# Shaping a minibinder for a prolyl-tRNA synthetase associated domain

The target is a prolyl-tRNA synthetase associated domain-containing protein from Eubacteriales, and this sequence may be just one domain of it.

Target: MGEMKEEMEKILHTLKEKGVDFEEYHHEALDNVLQREEKDLCFDAKICKNLFVTTRKRDRVFLVMVEAHKKADLHRLAQALGTTHLGFAPQELLAERLGQKPGAVGPLGILHDRQGTVEVVFDESLRQASRVAMHPSVNTATVVLPFEQLEDLIRKNGNLIYFMNF

The binder is a 78-residue miniprotein with three helices.

Starting design: NEEDVTEADIKEFASQGLQYVGNQPDLNEEELEKAFLEFAEAARDGEDLPPPFKDPNSPKYKEAMRLFLKMYDKFRKQ

The target's site consists largely of loops and strands. It offers nonpolar surface at Leu51, Phe88, Pro102 and Val105, and positive charge at Lys49, Arg56 and Lys71. All structures and binding effects here are inferred by computation, and none has been observed. Each mutant carries one or more swaps in the binder and is compared with the incumbent, the best design so far.

## Mutant 1

Q: What does p.Gln19Met/p.Tyr20Arg do in helix 1?

A: The mutant is predicted to bind much worse, and no reliable pose emerges. Gln19 normally hydrogen-bonds to the backbone of target Phe52, while Tyr20 bonds to target Lys49 and lies against Leu51 and Phe88. Arginine would replace that ring with a positive charge near a lysine, a plausible liability, although the swaps are not tested separately.

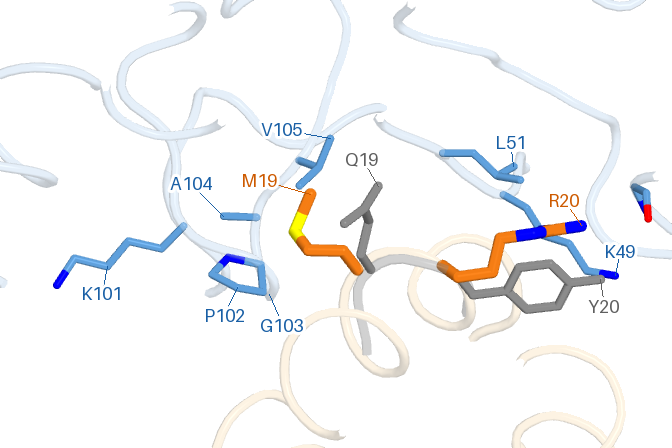
The p.Gln19Met/p.Tyr20Arg swaps laid onto the earlier pose near target Lys49, Leu51 and Pro102, with old side chains gray, new ones orange and target residues blue. Each close-up shows one of several predicted models, with close polar atoms joined by dashes; the discussion ignores those that don't recur across predictions.

## Mutant 2

Q: How does p.Gln19Glu/p.Phe75Met fare?

A: The modelled interface deteriorates, leaving the placement uncertain. Glutamate would bring a charge to where Gln19 meets the target's nonpolar Pro102 and Val105. In helix 3, methionine removes the ring that touches target Asn139. Either could be responsible.

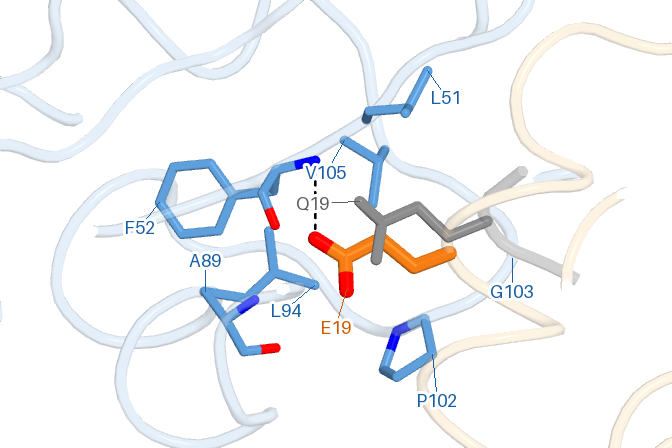
The p.Gln19Glu swap near target Phe52, Pro102 and Val105.

## Mutant 3

Q: What follows from p.Gln16Leu/p.Asp45Lys?

A: By the model, binding is less likely, and there is no dependable pose. Gln16 in helix 1 rests against target Phe88, and Asp45 in helix 2 meets target His75. Losing a polar amide or reversing a charge might each be costly.

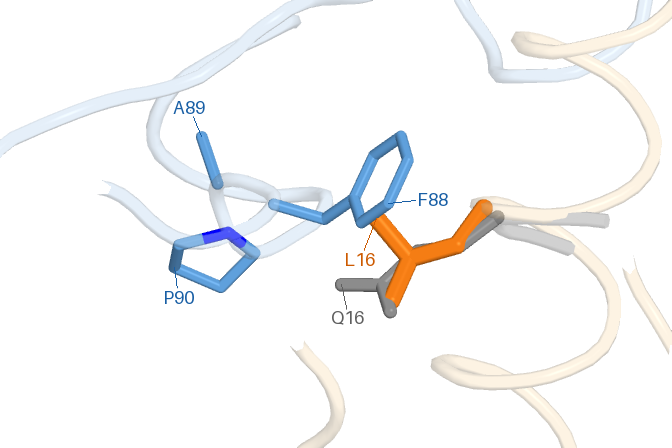
The p.Gln16Leu swap laid onto the earlier pose beside target Phe88, Ala89 and Pro90.

## Mutant 4

Q: Does p.Phe39Tyr in helix 2 make a difference?

A: Predicted binding is about the same, so the incumbent stays. Both rings lean on target Phe88, and the added hydroxyl seems tolerated. Nearby, binder Tyr20 trades its hydrogen bond with target Lys49 for one with the Ala72 backbone, and binder Gln16 and Glu47 each lose a contact.

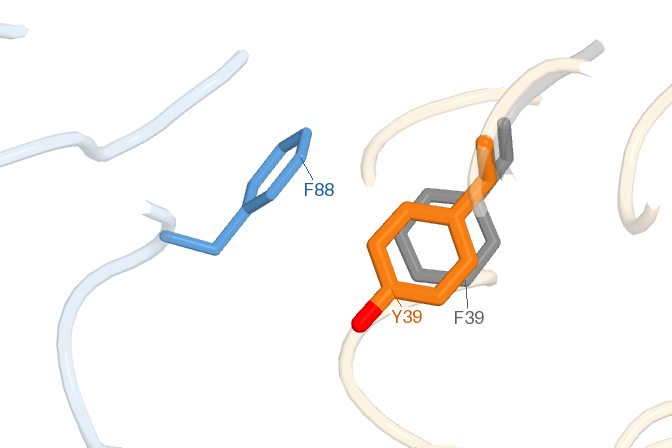
The p.Phe39Tyr swap beside target Phe88.

## Mutant 5

Q: And p.Asp48Ser, in the loop after helix 2?

A: The modelled interface holds level, and the swap is not kept. Asp48 forms a salt bridge with target Arg56, which serine only grazes. That bridge appears dispensable, perhaps because binder Glu47 pairs with the same arginine.

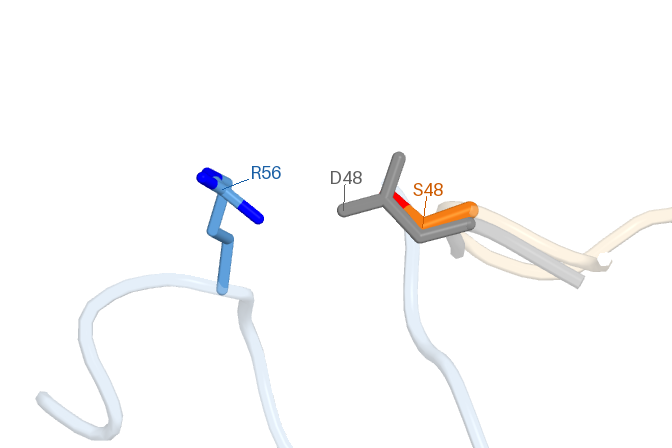
The p.Asp48Ser swap beside target Arg56.

## Mutant 6

Q: What happens with p.Glu38Phe in helix 2?

A: This mutant is far less likely to bind, by the model, and cannot be placed with confidence. Glu38 forms a salt bridge with target Lys49. Phenylalanine removes the negative charge and adds a bulky ring, probably a poor match for this lysine-rich patch.

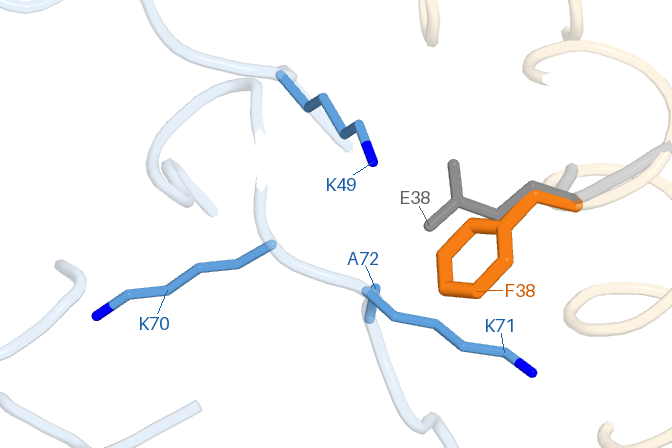
The p.Glu38Phe swap laid onto the earlier pose near target Lys49, Lys70 and Lys71.

## Mutant 7

Q: What is the effect of p.Ser15Ala/p.Asp26Asn?

A: The mutant is predicted to bind better and becomes the incumbent. In helix 1, Ala15 gives up serine's hydrogen bond to target Gln91 but still nestles against Gln91 and Pro102. Loop residue 26 goes from a faint contact with target Lys39 to no lasting contact. Alanine's preference for helices may help, as may the lost charge at 26, but the credit cannot be divided.

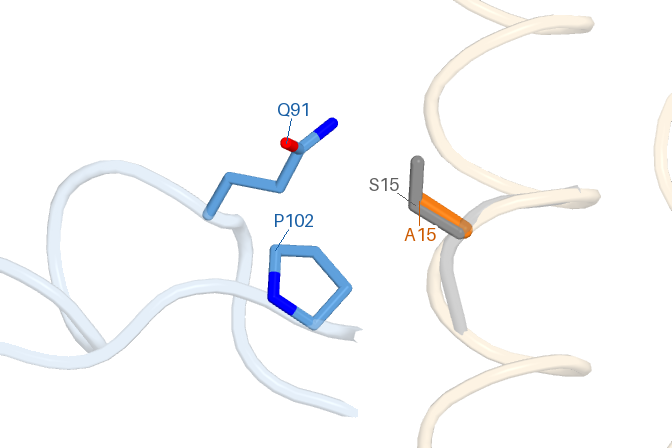
The p.Ser15Ala swap beside target Gln91 and Pro102.

## Mutant 8

Q: What does p.Ala43Arg do in helix 2?

A: The modelled interface deteriorates sharply, with no trustworthy pose. Ala43 sits directly against target Phe88. A spot that suits a methyl group probably lacks room for a long, charged side chain.

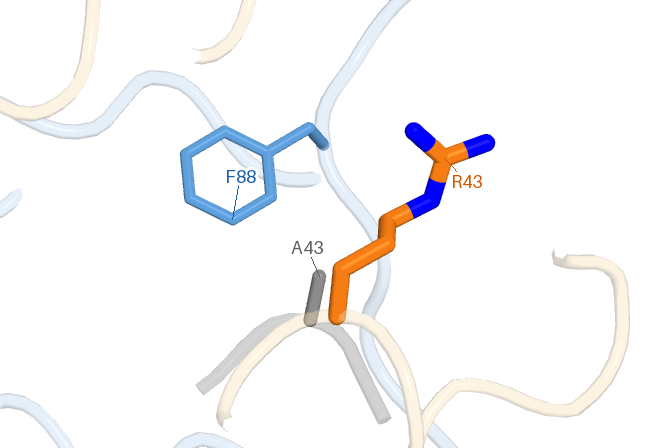
The p.Ala43Arg swap beside target Phe88.

## Mutant 9

Q: How does helix 1 respond to p.Glu12Pro/p.Ala15Gly?

A: Binding is predicted to be much worse, and the pose becomes unreliable. Glu12 touches target Pro90 and hydrogen-bonds to both the side chain and backbone of Gln91. Proline cannot reproduce those bonds, and glycine removes the methyl facing target Pro102. Both also tend to destabilize helices.

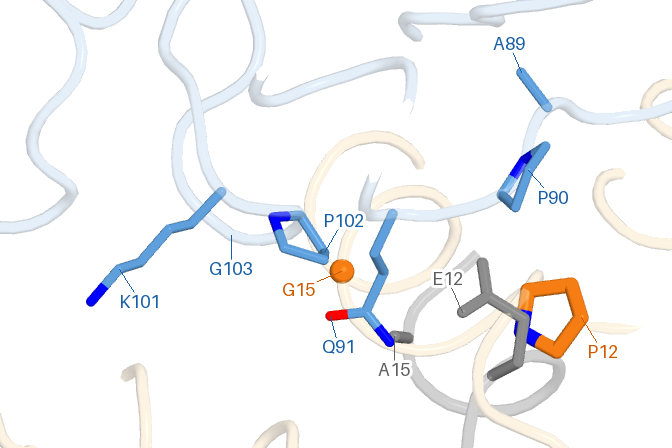
The p.Glu12Pro/p.Ala15Gly swaps laid onto the earlier pose near target Pro90, Gln91 and Pro102.

## Mutant 10

Q: What comes of p.Glu12Ile/p.Gln19Pro/p.Glu38Asp/p.Gln78Tyr?

A: The model makes binding far less likely and settles on no clear arrangement. Isoleucine lacks the polar tip that bonds to target Gln91, proline may distort helix 1, and aspartate has less reach toward target Lys49. Terminal Gln78 only brushes target Asn139 in the incumbent. No single swap can be blamed.

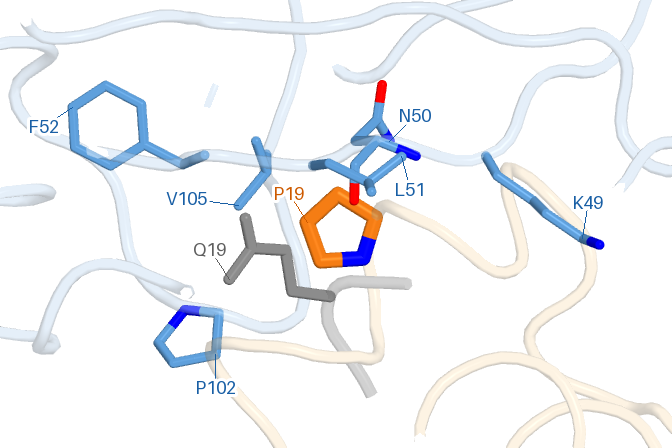
The p.Gln19Pro swap laid onto the earlier pose near target Phe52, Pro102 and Val105.

## Mutant 11

Q: What about p.Glu12Leu alone?

A: It is predicted to bind much worse, with no credible pose. Leucine suits a helix, so the likelier cause is the loss of glutamate's charge and its hydrogen bonding to target Gln91. The earlier proline and isoleucine mutants fit that reading.

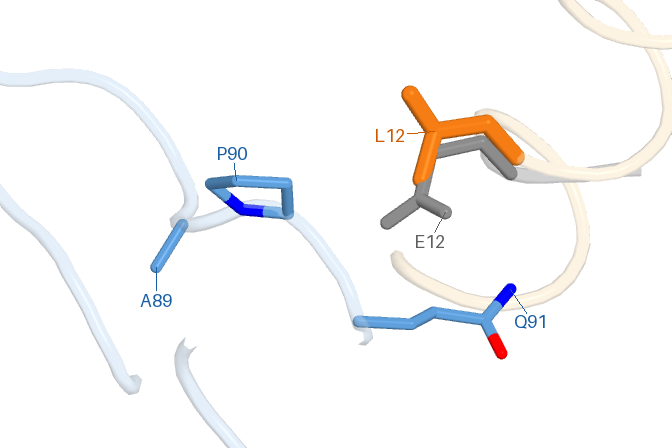
The p.Glu12Leu swap near target Ala89, Pro90 and Gln91.

## Mutant 12

Q: Where does p.Gln19Ser/p.Tyr20Ser/p.Gly46Ala/p.Arg76Lys lead?

A: The modelled interface deteriorates. Both serines make only glancing contacts, so the bond to target Phe52 is gone, along with the ring that covers target Lys49, Leu51 and Phe88. Positions 46 and 76 have little contact before or after. Thinner packing along helix 1 is the likeliest explanation.

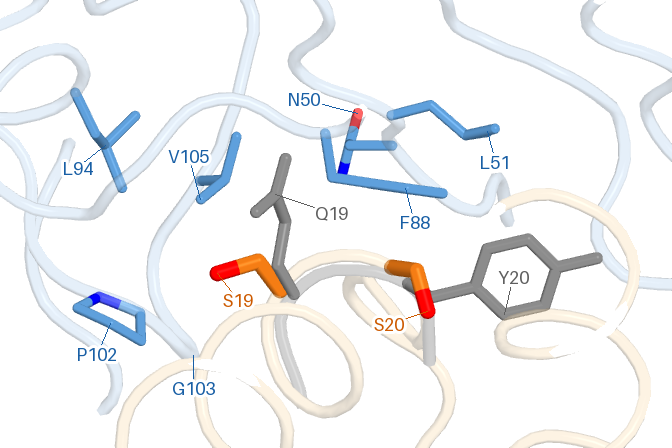
The p.Gln19Ser/p.Tyr20Ser swaps near target Leu51, Phe88 and Val105.

## Mutant 13

Q: How does p.Ala15Asp/p.Leu18Ile/p.Ala43Ser/p.Glu47Ala compare?

A: It is less likely to bind, by the model. Asp15 keeps target Pro102 but loses Gln91, and Ile18 draws back from target Gly103. Ser43 still meets target Phe88, though binder Ala42 no longer does. Ala47 touches target Arg56 but cannot form a salt bridge. Several small losses may be adding up.

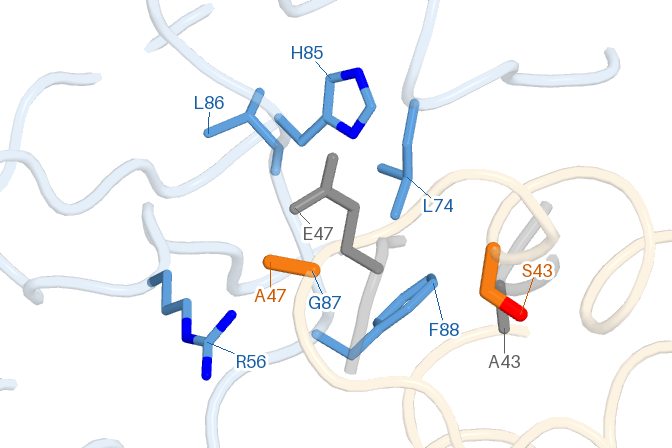
The p.Glu47Ala/p.Ala43Ser swaps near target Arg56, His85 and Phe88.

## Mutant 14

Q: Does p.Gln78His matter at the C-terminus?

A: The modelled interface is essentially unchanged, and the incumbent remains. Glutamine skims target Asn139, while histidine finds no stable partner, so little seems to be at stake.

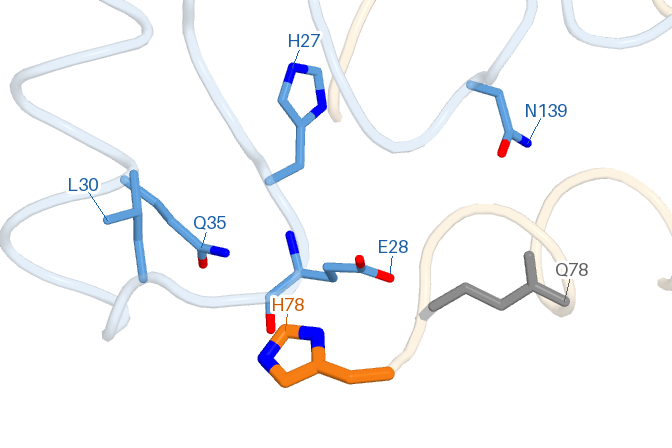
The p.Gln78His swap with target His27, Leu30 and Asn139.

## Mutant 15

Q: What results from p.Gly22His/p.Gly46Asp?

A: The mutant is predicted to bind much better and takes over as incumbent. Both glycines make only slight contact. His22, at the end of helix 1, now lies along target Gly103, Ala104 and Val105 and hydrogen-bonds to the Val105 backbone. Loop residue Asp46 settles against target Gly87. Either could drive the gain, which comes despite the loss of binder Glu38's bridge to target Lys49.

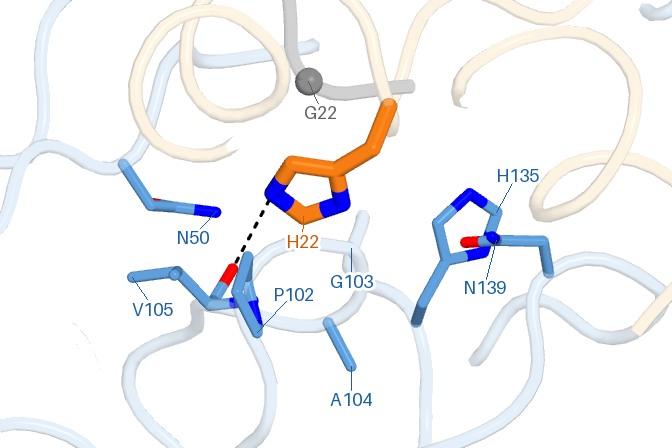
The p.Gly22His swap near target Gly103, Ala104, Val105 and His135.

## Mutant 16

Q: What does p.Gln19Ala/p.Ala42Ile/p.Asp45Gln/p.Phe75Trp bring?

A: The modelled interface improves, and all four swaps carry forward. Ala19 loses the bond to target Phe52 but fits against Pro102 and Val105. Ile42 extends alanine's contact with target Phe88 to Leu51 and Leu74. Gln45 removes a negative charge near target Asp73 and bonds to the backbones of Leu74 and His75. Trp75 bonds to the target's Gly103 backbone and touches His135 and Asn139.

Binder Glu38 regains its salt bridge, while Glu47 loses its own. Fuller packing and less repulsion are plausible causes, though no swap is isolated. Evidently Gln19 is not essential in this company.

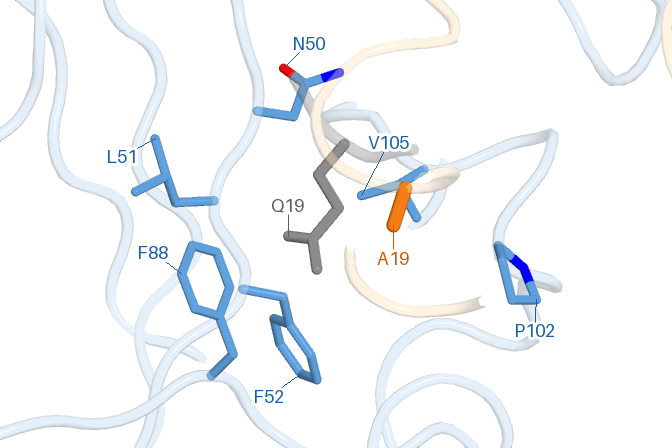
The p.Gln19Ala swap near target Phe52, Pro102 and Val105.

## Mutant 17

Q: How does p.Ala43Arg behave in this background?

A: Binding is far less likely, by the model, and again no firm pose is found. The repeat strengthens the inference that space beside target Phe88 is tight.

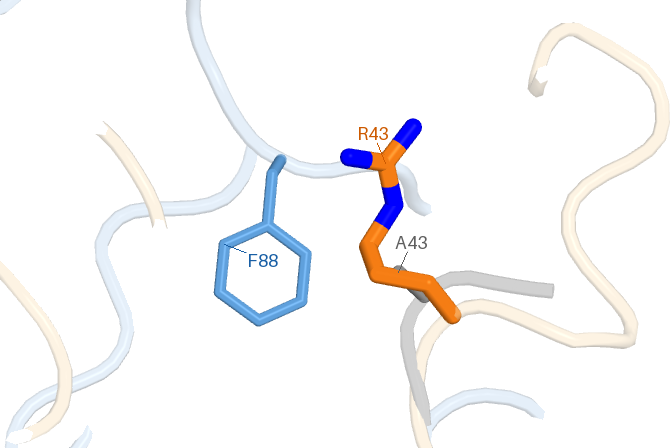
The p.Ala43Arg swap next to target Phe88.

## Mutant 18

Q: What does the reversion p.His22Gly do?

A: The mutant is predicted to bind better and becomes the incumbent. Glycine surrenders histidine's bond to target Val105 and its close contacts with Gly103 and Ala104. However, binder Trp75 now reaches target Ala104 and Met4, and binder Gln24 bonds to the target's Cys48 backbone. Histidine and tryptophan may have competed for space. This hints that Asp46 contributed to mutant 15's gain, although the background has since changed.

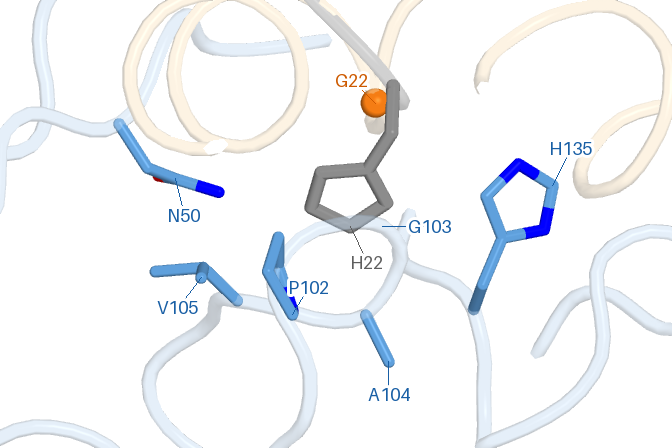
The p.His22Gly swap near target Gly103, Ala104, Val105 and His135.

## What the target wants

Mutant 18 is the best design overall. It is predicted to bind much better than the start, with a confidently modelled interface, and carries p.Ser15Ala/p.Gln19Ala/p.Asp26Asn/p.Ala42Ile/p.Asp45Gln/p.Gly46Asp/p.Phe75Trp.

Final design: NEEDVTEADIKEFAAQGLAYVGNQPNLNEEELEKAFLEFAEIARQDEDLPPPFKDPNSPKYKEAMRLFLKMYDKWRKQ

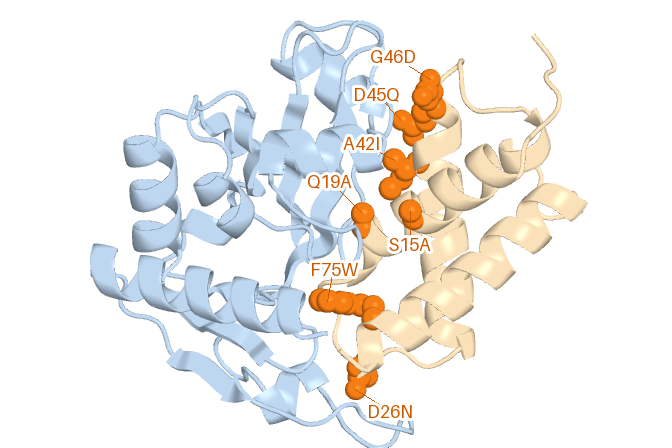
The final complex, with the target pale blue, the binder pale orange and side chains that differ from the start as orange spheres.

The predictions favor close packing around target Phe88: aromatic rings at binder positions 20 and 39, isoleucine at 42 and alanine at 43. Along the target loop from Pro102 to Val105, they favor alanines at 15 and 19, leucine at 18 and tryptophan at 75, with glycine at 22 apparently leaving it room.

For the polar contacts, they favor binder Glu12 at target Gln91, Glu38 near target Lys49, Gln45 along the target's Leu74 and His75 backbone, and Asp46 beside target His85. Evidence is firmest at positions 12, 22, 38 and 43, where single swaps change the outcome, while most other preferences rest on combined swaps. Positions 48 and 78 each tolerate the substitution tried.

The predictions argue against a nonpolar residue at 12, a bulky ring at 38, arginine at 43 and histidine at 22 alongside Trp75. Less directly, they disfavor removing the ring at 20 or putting proline within helix 1.